# Editing a minibinder against a sigma-70 region 4 protein

The target is the RNA polymerase sigma-70 region 4 domain-containing protein from Alloiococcus otitis ATCC 51267.

Target sequence: MTPREYFQQCLTLDHAVTEKQNQYELVKASILSASKISDVNVQSSPTRTHEDKLHRLFKLHDDVDKQVDELVDYKLKLSMEVNELSDDRYRMVLSERYFKGKTFEQIAQQHHYSVRWVRKLHEQALRAFEKLFPHKFMRTF

Starting binder sequence: MDRLEEEFFRLVNSYEPFDNEEKVRLLVALQEFRDEIFDRFEGASLEELKELTREALERFARRNPSMAEDVRRLEPRILEIVEEVWREEAAQ

Predicted structure:
């Protein structure tokens, strides 16, 4: 695993969590719409289809909770490791890119750097991180 | 060329056959490819960029044989993204 892959994992996990959260909200909204339609029949026990939707919603909620926990644990670990970098610029570029999800163009604009300079800082920050935590990126034979 | 990275991110993350490690591996390779061609993108012809892209994907597939078939399936769309971004930058 390269340092760039190590940090990129934060962005791909964040996307996966967001997609699961969107799926959860769609299923939840479907159940709420069905509940509003069936309000006229207030004495009814849940049908098999309604139980299946509730079961799927609870399972999806648990899956989202597990993925959120994994993402939070990963971000906390990364944040502690990034804070060990001595250069404020390296900490800034890695945090803006991977914790806040900003593009290099957004970072450059907000911090009054050129995009070329931000890309160079990013490369330097990854190299400094690798030197600080060499055990994470060592190949075993 | 942040636009190129955004489109690659959307494409690779939407590719259901990949697990998270496969998505990360291909995305990083595409980012490294983008960094390699950064200075040449404004001066290169579209056909030069497409050939460089095919070569980069072939290298990736050789290094990652288990992903080679999926990379071949994604290649047409990756090339379309390169062309779309190239046209947008030429229009500016």
């Amino acid at each position: 695993m390269t340092p760039r892959e190590y940090f990129q994992q934060c962005l791909t996990l964040d996307h996966a969590v967001t997609e699961k959260q969107n799926q959860y909200e769609l299923v939840k909204a479907s159940i709420l719409s069905a509940s509003k339609i069936s309000d006229v029949n207030v004495q009814s026990s849940p049908t098999r289809t309604h139980e299946d939707k509730l079961h799927r919603l609870f399972k999806l909620h648990d899956d989202v909770d597990k993925q959120v926990d994994e993402l939070v644990d990963y971000k906390l670990k990364l944040s502690m490791e990034v804070n060990e970098l001595s250069d404020d610029r390296y900490r800034m570029v890695l945090s803006e890119r991977y914790f806040k999800g900003k593009t290099f163009e957004q970072i450059a604009q907000q911090h009054h750097y050129s995009v070329r300079w931000v890309r160079k800082l990013h490369e330097q920050a990854l190299r400094a991180f690798e030197k600080l935590f060499p055990h994470k990126f060592m190949r075993t034979f | 060329m942040d636009r190129l990275e955004e489109e690659f991110f959307r494409l690779v993350n939407s590719y259901e056959p990949f697990d998270n490690e496969e998505k990360v591996r291909l995305l990083v390779a595409l980012q490294e490819f983008r960094d390699e061609i950064f200075d040449r993108f404004e001066g290169a012809s579209l056909e030069e960029l497409k050939e460089l892209t095919r070569e980069a994907l072939e290298r990736f597939a050789r290094r990652n044989p288990s992903m080679a078939e999926d990379v071949r399936r994604l290649e047409p769309r990756i090339l379309e993204i390169v062309e779309e971004v190239w046209r947008e930058e030429a229009a500016q």

All structures and outcomes here are computed predictions, and none has been measured in an experiment.

## Facing the target's Q8 and its neighbours

In what direction, if any, does the binder edit V24->T move binding? Upward, the prediction says. On the binder's second helix, V24 rests against target E5, Q8, Q9 and T12. Threonine has nearly the same shape but replaces a methyl group with a hydroxyl, so it keeps the packing with E5, Q8 and Q9 while hydrogen bonding to T12.

That match to a polar surface probably explains the gain, which comes even though binder D2 loses its salt bridge to target R119 and its hydrogen bonds to the target backbone. This variant becomes the baseline.

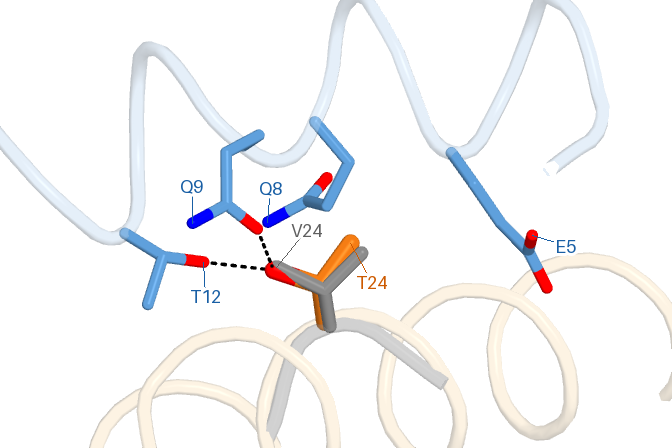
V24->T beside target E5, Q8, Q9 and T12, with the old side chain in gray, the new one in orange and target residues in blue. These views use one predicted model apiece and draw its polar contacts as dashes; a bond that most other predictions lack is treated as absent in the text.

Should we expect F9->Q to boost binding? No, expect little change. On the first helix, binder F9 lies against target L11 and H15, whereas glutamine hydrogen bonds to target Q8. Binder L27 also gains contact with Q8, and binder D2 recovers a bond to the backbone of target E105. These gains may offset the lost aromatic packing. The baseline keeps F9.

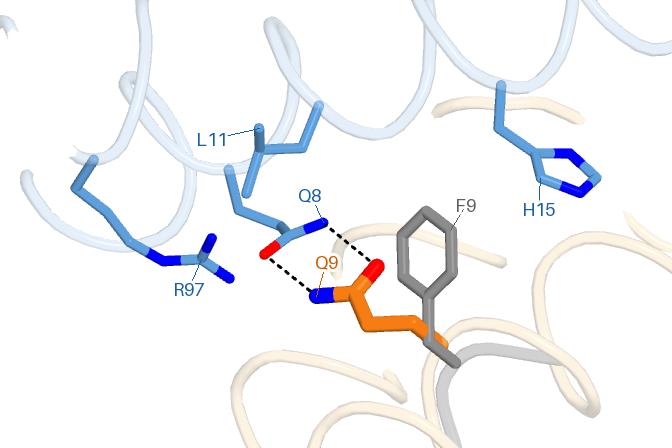
F9->Q with target Q8, L11, H15 and R97.

## Along the binder's second helix

Any binding penalty from D35->G? Yes, a penalty is predicted. Binder D35 forms salt bridges with target R4 and R119, despite having the acidic target E123 nearby. Glycine makes no lasting contact, and binder D2 also stops packing against target T103. The lost charge pairing is the likely cost, and glycine may loosen the helix too. D35 stays.

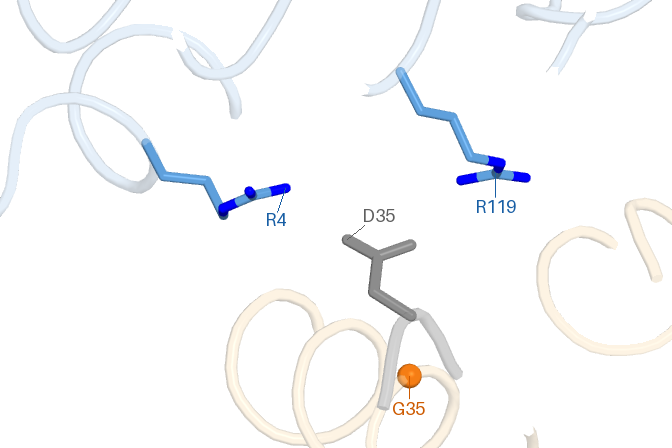
D35->G with target R4 and R119.

May we ask whether N20->D is bad news for binding? It is predicted to be neither good nor bad. Binder N20 sits against target T12. Aspartate, which is about the same size, holds that contact and also touches target L13. Its charge finds no salt-bridge partner, and the baseline is unchanged.

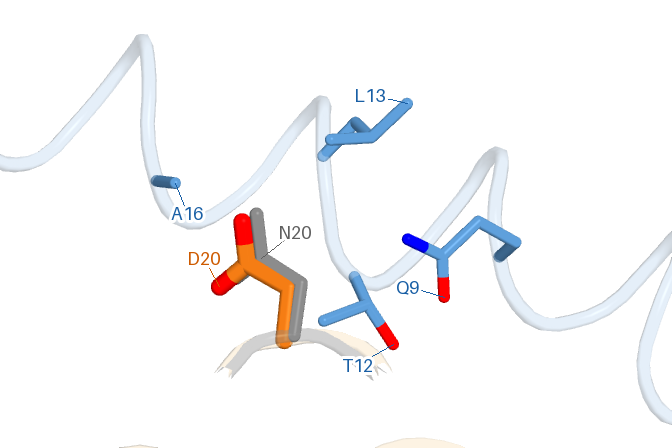
N20->D with target Q9, T12, L13 and A16.

Should the N20->Q variant be considered a downgrade from the baseline? Yes, a predicted downgrade. The longer amide leaves target T12 and settles against target L13. Since aspartate reaches L13 while keeping T12 and does no harm, a short side chain that stays on T12 seems to suit this position. N20 is retained.

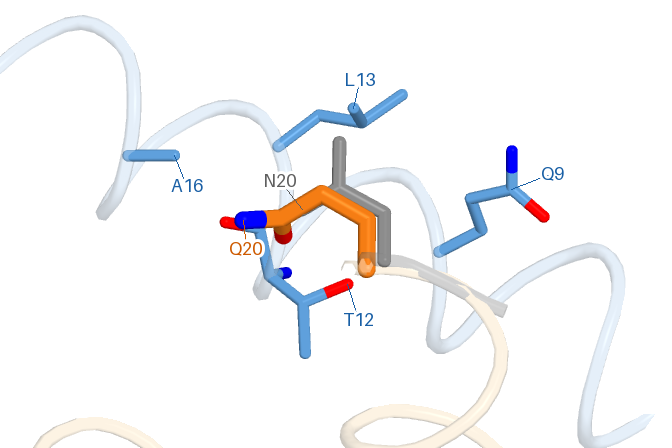
N20->Q with target Q9, T12, L13 and A16.

Consider T24->D. Does it raise, lower or preserve binding? It lowers predicted binding sharply. Binder T24 fits among target E5, Q8 and Q9 and bonds to T12, but the aspartate variant cannot be placed reliably on the target, so its contacts are unknown. Plausibly, the site needs the branched shape that valine and threonine share, and resists a negative charge beside target E5. T24 stays.

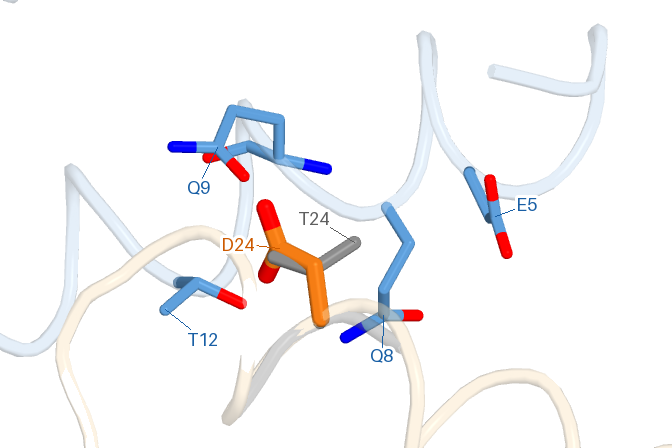
T24->D, laid onto the earlier design's pose, with target E5, Q8, Q9 and T12.

Which way, if at all, does D35->Q move binding? Downward, as modelled. The salt bridges to target R4 and R119 disappear, and glutamine finds no stable partner. Binder D2 also lets go of target T103, and binder T24 of target Q9. Glutamine is polar and comfortable in a helix, so this result points to the missing charge as the problem it shares with glycine. The edit is dropped.

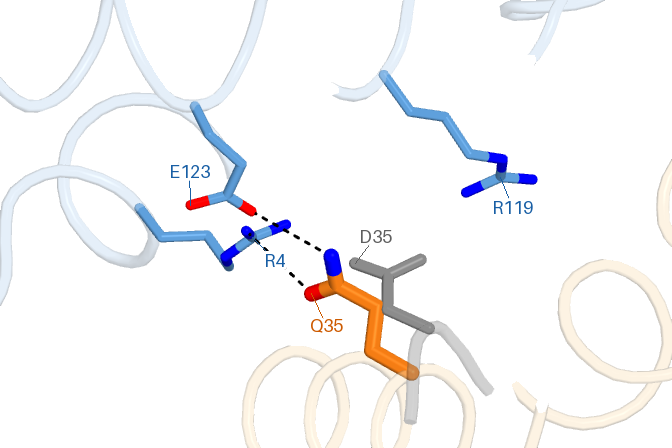
D35->Q with target R4, R119 and E123.

Should we expect R25->N, R34->Y and D35->A together to boost binding? No, expect a decline. Binder position 25 only grazes target E5 with either side chain. Tyrosine at 34 removes a positive charge near target R119 but makes no lasting contact, and alanine at 35 gives up the bridges to target R4 and R119.

Binder M1 and D2 pick up contacts with R119, apparently too little to compensate. Losing D35 is the likeliest cause, given the single edits there, although this variant cannot separate the three. None is kept.

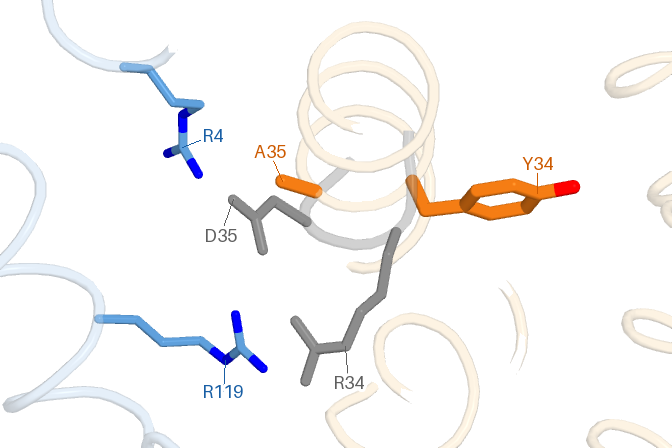
D35->A and R34->Y with target R4 and R119.

Any binding penalty from combining N20->H, V28->W and R34->Q? Yes, a large predicted penalty. In the baseline, binder N20 touches target T12, binder V28 nestles against target R4, E5 and Q8, and binder R34 lies near target R119. The variant has no dependable bound arrangement to compare with these. Tryptophan may be too bulky for the valine's place, but the other edits could contribute. The baseline stands.

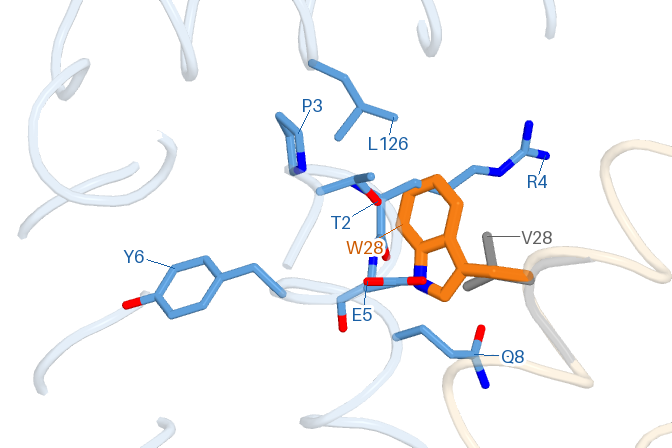
V28->W, laid onto the earlier design's pose, with target residues including R4, E5 and Q8.

## The first helix and the charged contacts

Is the combination of E5->D, R34->E and D39->E bad news for binding? No, the prediction is good news. On the first helix, binder E5 has no steady partner in the baseline, while the shorter D5 forms a salt bridge with target R97. On the second, E34 makes no lasting contact but removes a likely repulsion from target R119, and E39 maintains the bridge to target R116. Binder F38 also comes to rest against target V115 and R116.

A better charge match to this arginine-rich surface is a reasonable reading, though no single edit can take the credit. All three enter the baseline.

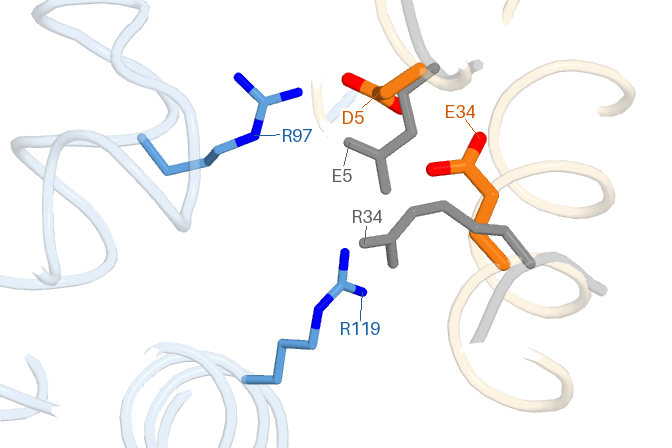
R34->E and E5->D with target R97 and R119.

Does the N13->G variant count as a downgrade from this baseline? Yes, it is computed to be one. On the first helix, binder N13 leans on target H15. Glycine offers a backbone hydrogen bond to H15 instead, while binder Q31 loses its bond to target R4 and binder F38 its contact with target R116. Lost side-chain packing and a more flexible helix could both matter. N13 stays.

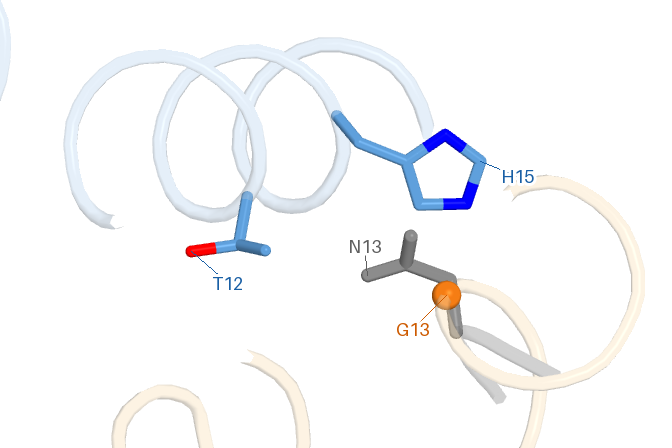
N13->G with target T12 and H15.

Consider D2->Y, R10->E and S14->N, all on the first helix. Do they raise, lower or preserve binding? They lower it, by prediction. Binder D2 hydrogen bonds to target T103 and touches both T103 and E105. Tyrosine avoids the like-charge pairing with E105, packing there and making a backbone hydrogen bond, but it abandons T103. Binder positions 10 and 14, previously without steady contacts, merely brush target H15.

Elsewhere, binder E34 gains a bridge to target R119 and binder E32 touches target R4, while the links from binder E39 to target R116 and binder Q31 to target R4 vanish. These mixed changes single out no cause, and the edits are set aside.

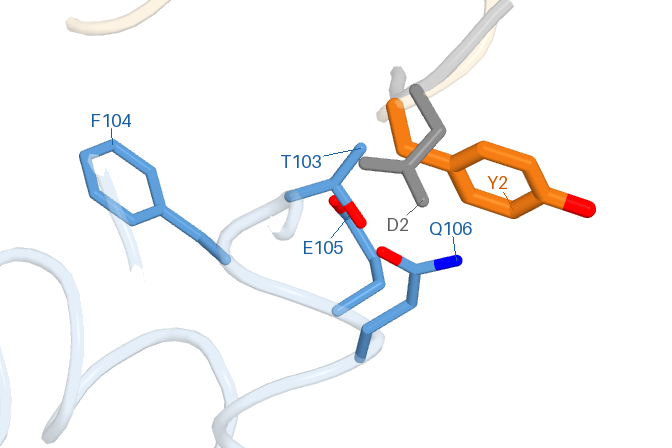
D2->Y with target T103, F104, E105 and Q106.

## Around target Q8, T12 and H15

In what direction, if any, does K23->Y move binding? Steeply downward, according to the prediction. On the second helix, binder K23 lies against target T12, and with tyrosine no trustworthy placement of the binder emerges. A rigid ring may not fit where a flexible lysine does, or the positive charge may matter, but there are no new contacts to judge from. K23 remains.

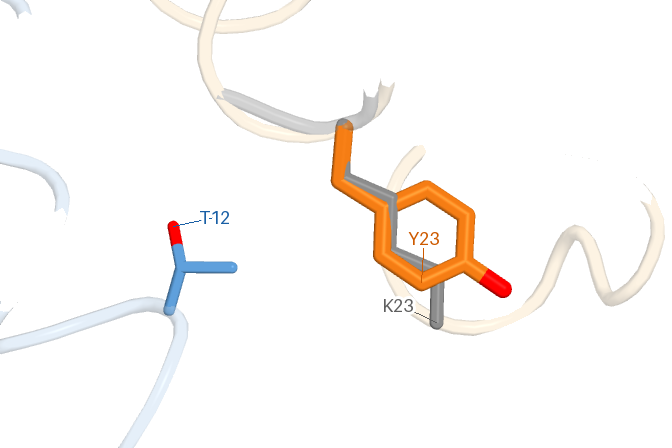
K23->Y, laid onto the earlier design's pose, with target T12.

Should we expect a boost from E6->K, F9->Q and E32->D? No, a decline is expected. On the first helix, binder K6 packs against target T103, which E6 hardly reaches, and binder Q9 again trades packing with target L11 and H15 for a bond to target Q8. On the second, D32 turns a glancing contact with target R4 into a salt bridge.

Meanwhile, binder T24 loses contact with target Q9, and binder Q31 its bond to target R4. New contacts may thus come at the expense of established ones. F9->Q alone is neutral on an earlier baseline, but its share here is unknown. None of these edits is carried forward.

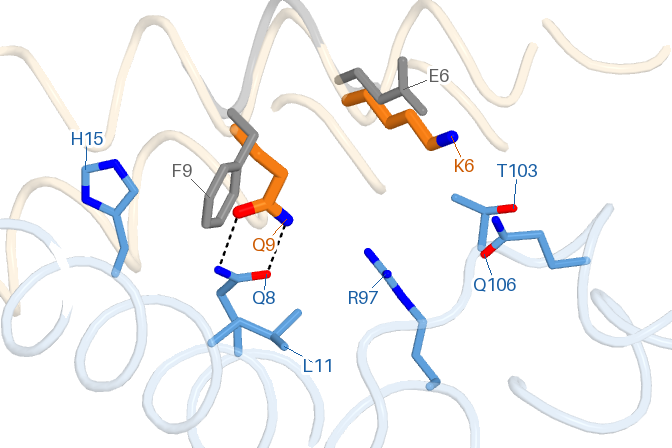
F9->Q and E6->K with target Q8, L11, H15, R97, T103 and Q106.

Any binding penalty from N13->E? Yes, a heavy one is predicted. Glutamate keeps the asparagine's packing against target H15 and even adds a hydrogen bond to it. However, binder F9 comes away from target L11, and binder K23 from target T12. The longer, charged side chain may disturb the surrounding fit, though the contacts do not fully explain so large a drop. N13 is kept.

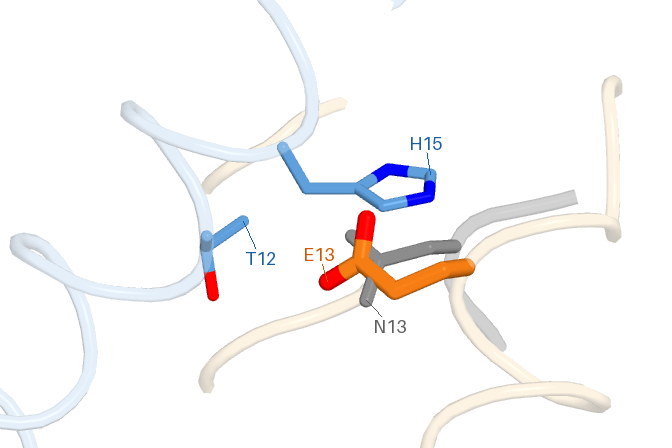
N13->E with target T12 and H15.

May we ask whether L27->Q is bad news for binding? No, it is predicted to be good news. On the binder's second helix, leucine and glutamine both rest against target Q8. The difference appears a helical turn away, where binder T24 gains a hydrogen bond to target Q9. An amide may suit these polar surroundings better and help its neighbour settle. Q27 joins the baseline.

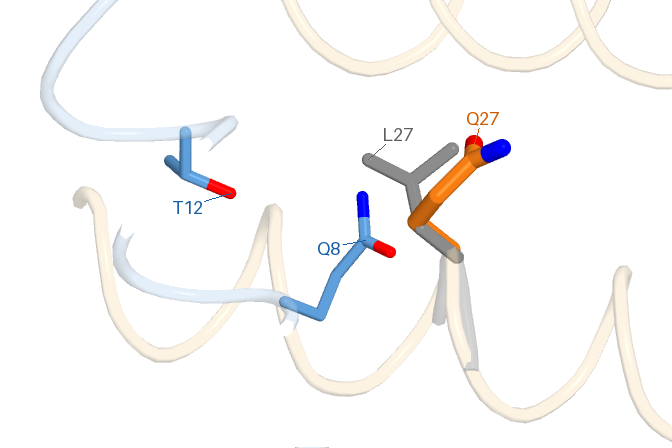
L27->Q with target Q8 and T12.

## The whole interface

The best design overall carries E5->D, V24->T, L27->Q, R34->E and D39->E. It is predicted to bind far better than the starting design, and its interface is modelled with confidence.

Final binder sequence: MDRLDEEFFRLVNSYEPFDNEEKTRLQVALQEFEDEIFERFEGASLEELKELTREALERFARRNPSMAEDVRRLEPRILEIVEEVWREEAAQ

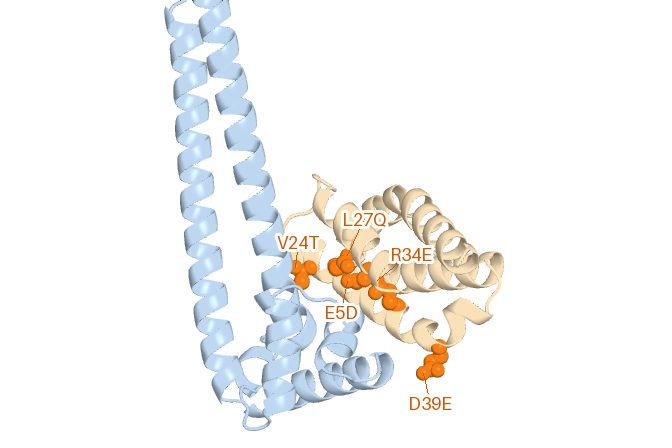
The final complex, with the target in pale blue, the binder in pale orange and the side chains that differ from the start as orange spheres.

Against the target helix running from R4 to H15, the predictions favor close-fitting, often polar side chains. These are the binder's small, branched T24, the amide Q27, a short asparagine or aspartate at 20, and the original N13 and K23. Binder V28 adds packing and Q31 bonds to target R4 and Q8, though neither is tested alone. Binder position 9 accepts phenylalanine or, as a lone edit, glutamine.

Toward the target's arginines, the predictions favor acids. The clearest case is binder D35, paired with target R4 and R119. Binder D5 facing target R97, E39 facing target R116, and E34 in place of arginine are supported as a group. Binder D2 holds target T103, and binder F38 covers target V115, R116 and R119.

The predictions argue against removing the charge at binder position 35, and against aspartate at 24, glutamine at 20, tyrosine at 23, and glycine or glutamate at 13. Bulky rings at 2 and 28 are suspect, but only from combined edits. An added hydrogen bond or salt bridge does not by itself predict better binding, so weigh each against what the rest of the interface loses.